# Pairing a minibinder with a strand of a Rhizoctonia solani BTB domain protein

A protein surface that mixes exposed backbone, greasy side chains and charges asks for several kinds of chemistry at once. Hydrogen bonds need precise alignment, nonpolar groups need cover from water, and nearby charges need compatible neighbors. The BTB domain-containing protein of Rhizoctonia solani presents this problem, here to a 92-residue minibinder. Every structure and binding change described below comes from computer prediction, with none measured in the lab.

Target sequence: MLSYNALISSSPPNPQVPNAPTSTNPQEVLPSYDFVGTIIKLQVNDVVFRIPEPQISKFASLKKLVEDARKADPHNLTLTITVRDTSELASDFLSTFSLFDTLVGLVDSSTESLISAARISTKYDYPKLRTLCIQELEKRTIGTMDRLRIGRTLGLTSWEDRACKELSERAEMITREEMLALGVDAYFQVASAREKQLRDERYPPKPTFNWRRDED

Starting binder: MNEEDRGRKPSEYLFFDYRGNLFVVRVYPFRDGDERLLRGYLNLPNLAGGEPRSATIVVLDDEDAFPVIEAAARAAVARVYAADDARRRRRR

Co-folded model of the target and the binder:
Amino acid sequence: MLSYNALISSSPPNPQVPNAPTSTNPQEVLPSYDFVGTIIKLQVNDVVFRIPEPQISKFASLKKLVEDARKADPHNLTLTITVRDTSELASDFLSTFSLFDTLVGLVDSSTESLISAARISTKYDYPKLRTLCIQELEKRTIGTMDRLRIGRTLGLTSWEDRACKELSERAEMITREEMLALGVDAYFQVASAREKQLRDERYPPKPTFNWRRDED
Amino acid sequence: MNEEDRGRKPSEYLFFDYRGNLFVVRVYPFRDGDERLLRGYLNLPNLAGGEPRSATIVVLDDEDAFPVIEAAARAAVARVYAADDARRRRRR
Repeated sequence: MLSYNALISSSPPNPQVPNAPTSTNPQEVLPSYDFVGTIIKLQVNDVVFRIPEPQISKFASLKKLVEDARKADPHNLTLTITVRDTSELASDFLSTFSLFDTLVGLVDSSTESLISAARISTKYDYPKLRTLCIQELEKRTIGTMDRLRIGRTLGLTSWEDRACKELSERAEMITREEMLALGVDAYFQVASAREKQLRDERYPPKPTFNWRRDED
Repeated sequence: MNEEDRGRKPSEYLFFDYRGNLFVVRVYPFRDGDERLLRGYLNLPNLAGGEPRSATIVVLDDEDAFPVIEAAARAAVARVYAADDARRRRRR
């Protein structure tokens, strides 16, 4: 069996990888890469994503980076763009790009993947994906403090309000860690609601009297 | 999956489109003696509902590596779809 530049190992036997390059002809190497779609190299810290340009272009912010890179080097067939925010995680981009696989679908995706994709689509401006991810997240069971954090990250005030309402109504006291995560304004809101609830339980509002007395 | 790659982060991810679906090859560098190589792992589509399958692609780590990985990965995916297409025709 002839050994090509690649070995595919699944059900078939694993053929030997040749020691010599399959081709040294520059014409076979360089011109063979003239297919229709352009591959963009997206650098996220120490990881490189090689992804078709149409998929990158769905994110308006990334599309602009590609356009800018193309202007700077119009003859380069393989453009590299770099995420400037070094705090970004390659795993978040992996989760986001992996949701484009229609065989998996959003329903089958983990909650963590949906959160990552919603965050990336928000920051890099892909509103359709953001909306779809949030709609699916609405169907998931998410812990109260996670709902607060996610709501703040994605700008979802209804999520923040629900988290605060849950903290106001639960039996357990608010922990120090929860207080710090809430911040002063949200903690004040939650604590005030909890105090009112305790006051109303101890001093119930007087019932409206609707008595009838028979003179008989 | 090769033992030396287990638990390690891939150095690169190669995405390609096939029939409107986006597939990914996880790519790891390795050495065999003096040779620098790349090993790619691709999860194949499970169209027939059987046991999940994957493909492993090994190439020399040179300037042609990623076009070759993509071509091999695309061929593997295409074979799965061709088998599924044949199954659908027989059910007609």

The site centers on a target strand running from Val47 to Pro52, with Asp46 just before it and helical residues Gln55, Leu94, Phe97 and Phe100 nearby. The binder lays its first strand alongside, hydrogen bonding to the backbone of target Val48 and Arg50. Its second strand, fourth strand and helix add further contacts. Each candidate carries one substitution and is compared with the running best, initially the starting binder.

## The first strand and the helix

E70L replaces a glutamate on the binder's helix that only grazes target Ile39. Grafting it onto the running best is predicted to loosen its grip on the target severely. The model finds no reliable bound arrangement, and so slight an original contact does not explain the loss. The glutamate may matter to the binder's own structure, so it stays.

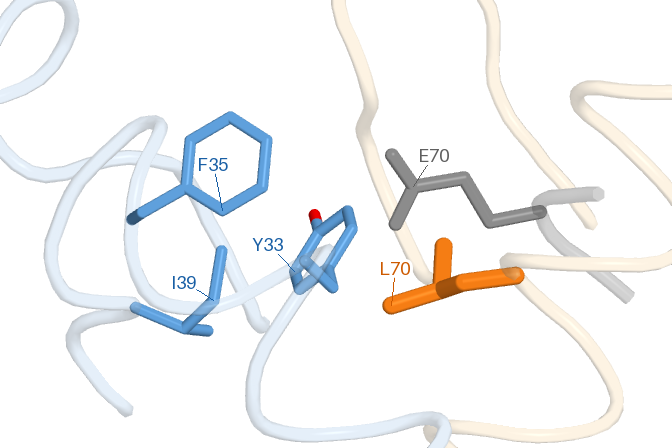
E70L near target Tyr33, Phe35 and Ile39, with the old side chain in gray, the new one in orange and target residues in blue. Here and below, any dashes link polar atoms that lie close in one sampled model; the description keeps to bonds found in a majority of the models.

Y13N changes the middle of the binder's first strand. Tyr13 rests against target Val47, Phe49 and Leu94, while its backbone hydrogen bonds to Val48 and Arg50. Modeling suggests that the binder loses much of its affinity, and no convincing complex emerges. A small polar amide probably cannot cover the hydrophobic patch that the ring occupies.

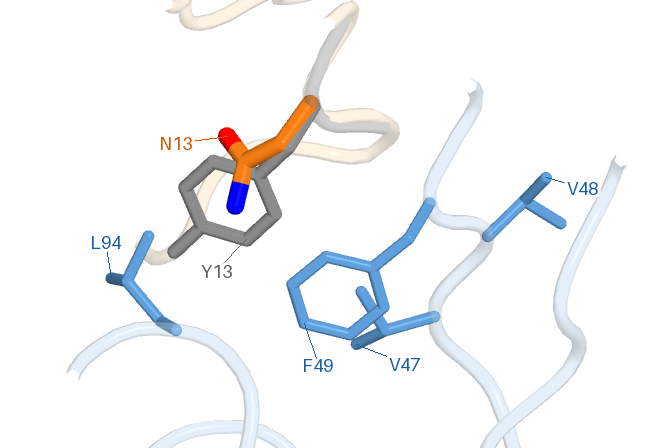
Y13N, overlaid on the earlier pose, with target Val47, Val48, Phe49 and Leu94.

S11R puts a long, positive side chain on the same strand, where binder Ser11 shares a backbone hydrogen bond with target Val48. The variant is predicted to bind far worse, with no dependable placement on the target. Arginine has the same backbone groups to offer, so its bulk or charge may be interfering with the close approach of the strands.

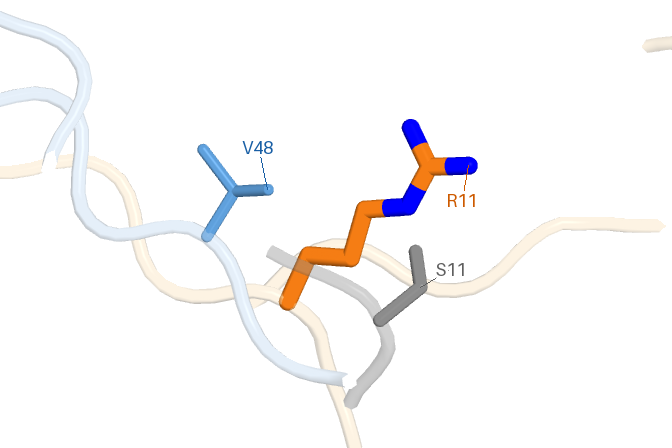
S11R, overlaid on the earlier pose, beside target Val48.

Y13Q exchanges the binder ring that lies on target Val47, Phe49 and Leu94 for glutamine. Adding it to the running best greatly weakens the predicted grip, again leaving the pose uncertain. Glutamine reaches one carbon further than asparagine, yet fares similarly. Both results suggest that this position needs a broad nonpolar surface, which neither amide supplies.

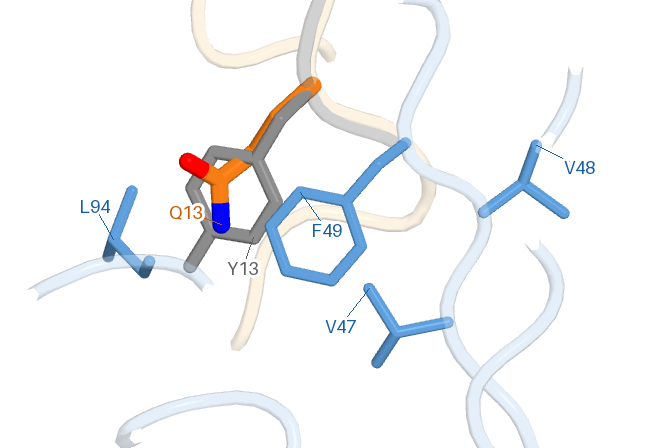
Y13Q, overlaid on the earlier pose, with target Val47, Val48, Phe49 and Leu94.

F16E places a negative charge on the binder's first strand, where Phe16 just brushes target Pro52. The modeled binder loses a great deal of affinity and has no trustworthy docking position. That faint contact cannot account for the drop. Phenylalanine favors strands and may support the binder's fold, a role glutamate would fill poorly.

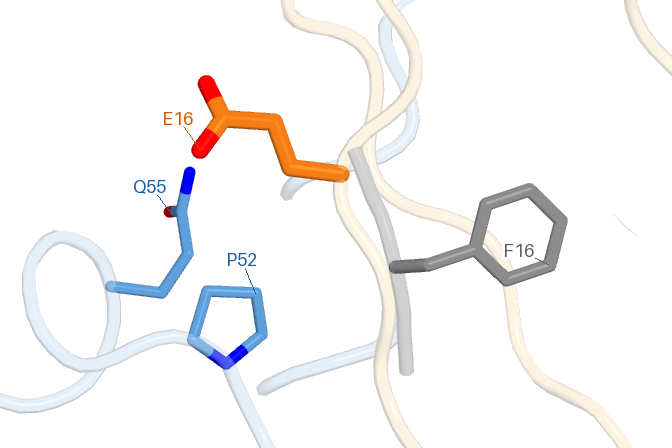
F16E, overlaid on the earlier pose, near target Pro52 and Gln55.

F66E alters a residue on the binder's helix whose ring lies against target Arg50. The variant is expected to bind far worse, and the model cannot place it with confidence. Although glutamate could in principle pair with arginine, a nonpolar face against that long side chain seems to be worth more here. The starting binder remains the running best.

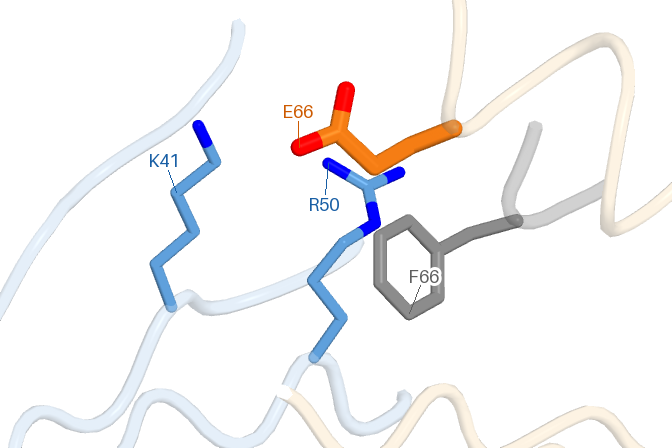
F66E with target Lys41 and Arg50.

## Around Leu103, Arg50 and an outlying loop

Y81F removes the hydroxyl from a tyrosine on the binder's helix that makes only glancing contact with target Leu103. Grafting it onto the running best improves the predicted grip, and this candidate becomes the new running best. Phe81 still hardly meets Leu103, but the pose shifts and binder Asp17 gains a hydrogen bond to target Gln55. The benefit may therefore be indirect, arising from how the whole binder settles.

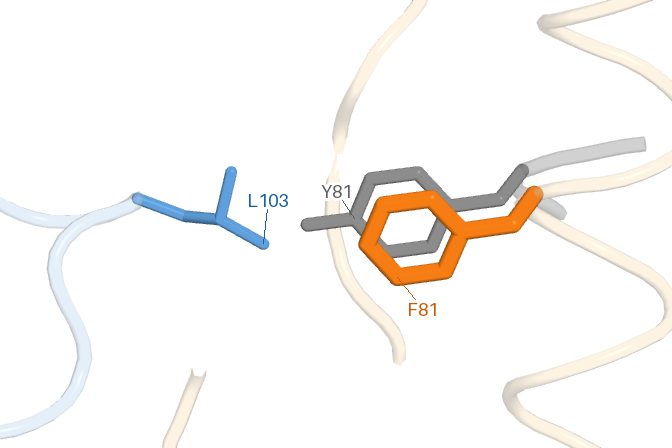
Y81F beside target Leu103.

R53K swaps one positive residue for another in a binder loop, where Arg53 has no lasting contact with the target. Modeling suggests that the binder retains about the same affinity. The pose moves, but lysine finds no stable partner either, consistent with a position that contributes little to the interface. The substitution is not carried forward.

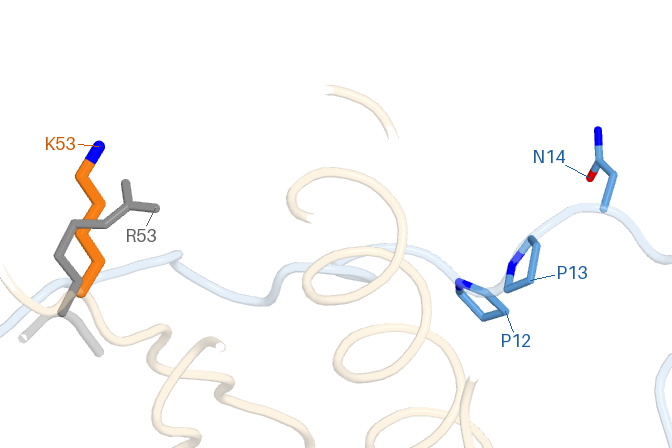
R53K with target Pro12, Pro13 and Asn14.

F66Y adds a hydroxyl to the binder ring that leans on target Arg50. The variant is predicted to bind worse, so Phe66 stays. Tyrosine still rests on Arg50, and the contacts alone do not explain the decline. Taken with F66E, the result suggests that polar groups are unwelcome here, with the milder change carrying the smaller cost.

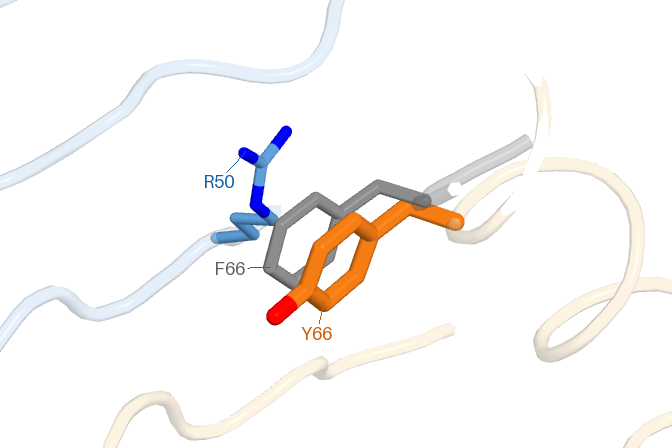
F66Y against target Arg50.

F23D changes the binder's second strand, where Phe23 sits against target Leu103. Introducing it into the running best loosens the computed grip sharply. Asp23 ends up close to target Asp101, the pose shifts, and binder Ser11 loses its backbone hydrogen bond to target Val48. Lost hydrophobic packing and repulsion between like charges probably both contribute, with effects that reach the paired strands.

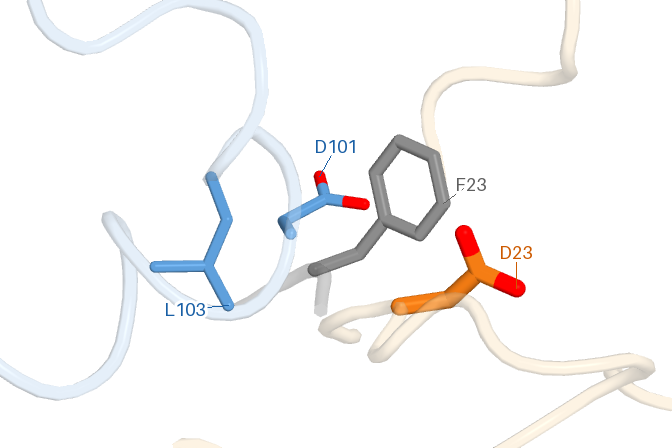
F23D with target Asp101 and Leu103.

## Loop and strand positions from Asp46 to Gln55

K9F replaces a lysine in the loop leading into the binder's first strand. Lys9 forms a salt bridge with target Asp46 and lies against Val47. In the model, the binder loses affinity. The pose changes and Phe9 holds no consistent contact with the target. Lysine apparently does two jobs, with a charged tip for Asp46 and a flexible carbon chain for Val47, and the rigid ring takes over neither.

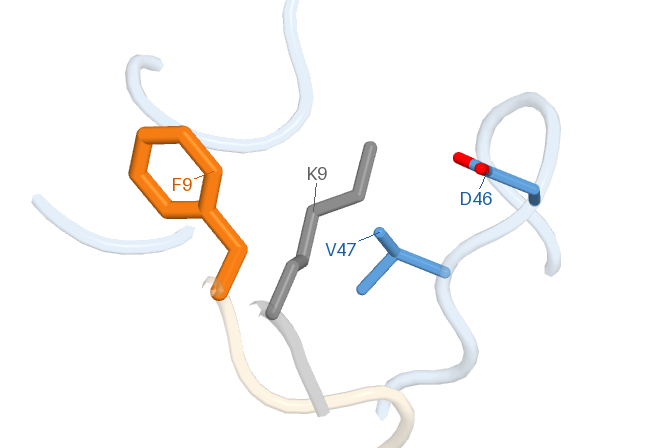
K9F with target Asp46 and Val47.

P29A substitutes a proline in the binder's second strand that has no regular contact with the target. The variant is predicted to bind about as well. Alanine also stays out of the interface, though the pose shifts. Proline's backbone constraint seems dispensable here, but removing it offers no clear gain and the running best stands.

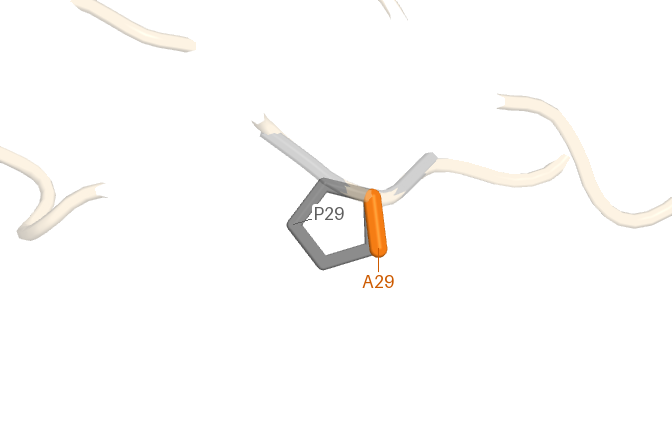
P29A, with the earlier binder overlaid on the new pose and no target residue near enough to draw.

K9R puts arginine in place of the binder lysine that pairs with target Asp46 and touches Val47. Grafting it onto the running best leaves the predicted grip essentially unchanged. Arg9 keeps both interactions despite a shift in pose. Set beside K9F, this suggests that the position wants a long, positive side chain, and that either will serve. Lys9 is retained.

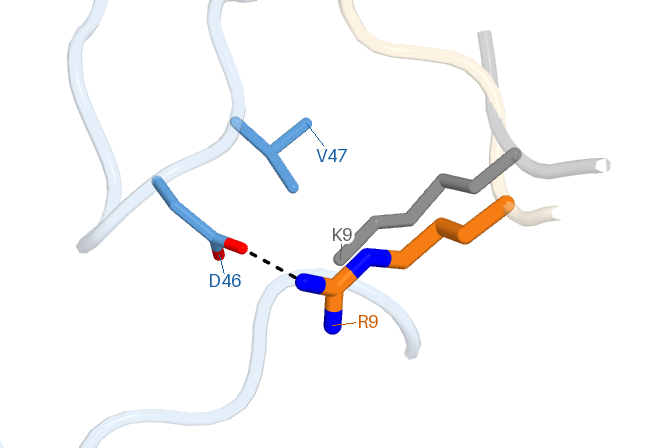
K9R with target Asp46 and Val47.

D17E lengthens by one carbon the binder side chain that hydrogen bonds to target Gln55. Modeling suggests that affinity holds roughly steady, and Asp17 stays. The pose shifts and Glu17 merely skims Gln55. The hydrogen bond thus appears expendable, which cautions against crediting it alone for the predicted gain from Y81F.

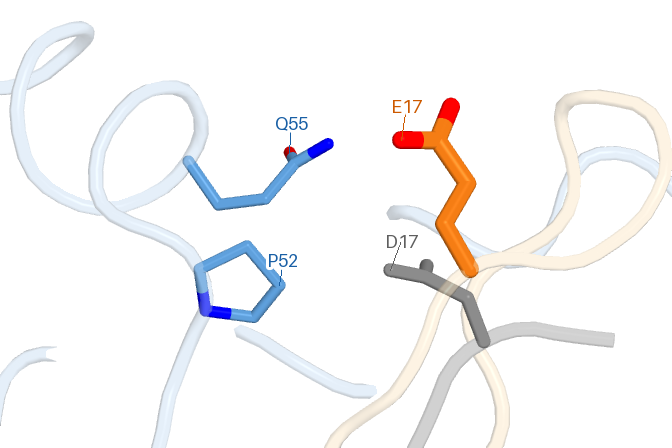
D17E near target Pro52 and Gln55.

E12D shortens an acidic side chain on the binder's first strand, where Glu12 lies against target Val48 and forms a salt bridge with Arg50. The variant is predicted to bind better and becomes the running best. Asp12 keeps the salt bridge but gives up the packing on Val48, and as the pose shifts, binder Leu22 leaves target Pro52. The lost contacts do not explain a gain, though a shorter, less flexible side chain may hold the charge pair at lower cost.

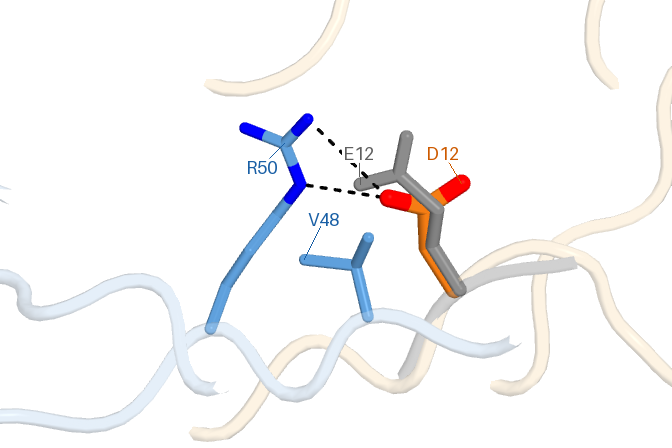
E12D, with the earlier binder overlaid on the new pose, beside target Val48 and Arg50.

## What this target wants from a binder

The best design overall carries E12D+Y81F. It is predicted to bind far better than the starting binder, and the model is confident in its interface.

Final binder: MNEEDRGRKPSDYLFFDYRGNLFVVRVYPFRDGDERLLRGYLNLPNLAGGEPRSATIVVLDDEDAFPVIEAAARAAVARVFAADDARRRRRR

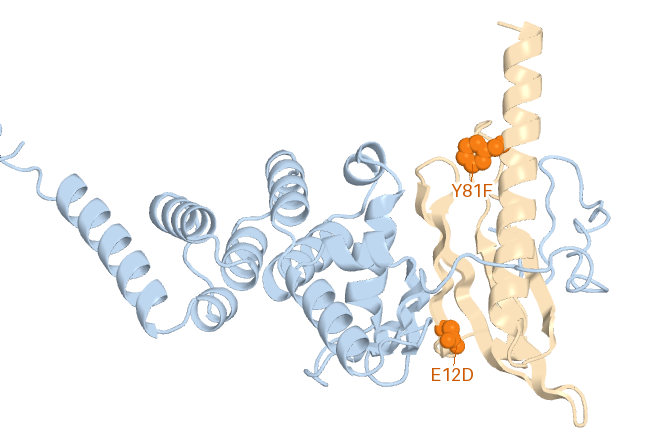
The final complex, with the target in pale blue, the binder in pale orange and the substituted side chains, Asp12 and Phe81, as orange spheres.

The predictions favor a binder strand paired with target Val48 and Arg50 through the backbone of Ser11, Tyr13 and Phe15. Large nonpolar surfaces accompany that pairing: binder Tyr13 covers target Val47, Phe49 and Leu94, and Phe15 covers Phe49, Ile51 and Phe97. Binder Leu22 rests on target Gln55 and Phe100, while Leu14 and Phe66 lie against Arg50. Positions 14, 15 and 22 are never varied, so their importance is inferred from contacts alone.

At the target's charges, the predictions favor lysine or arginine at binder position 9 for Asp46, and an acid at position 12 for Arg50, with aspartate ahead of glutamate. Phenylalanine is preferred to tyrosine at both 66 and 81, and the conservative changes at 17 and 53 make little difference, as does alanine at 29.

The changes to avoid, according to the predictions, are polar amides at binder position 13, arginine in place of the small Ser11, an aromatic ring at 9, and acids in place of the phenylalanines at 16, 23 and 66, including one that approaches target Asp101. Residues that scarcely meet the target also deserve care, since replacing binder Phe16 or Glu70 can undo the modeled complex.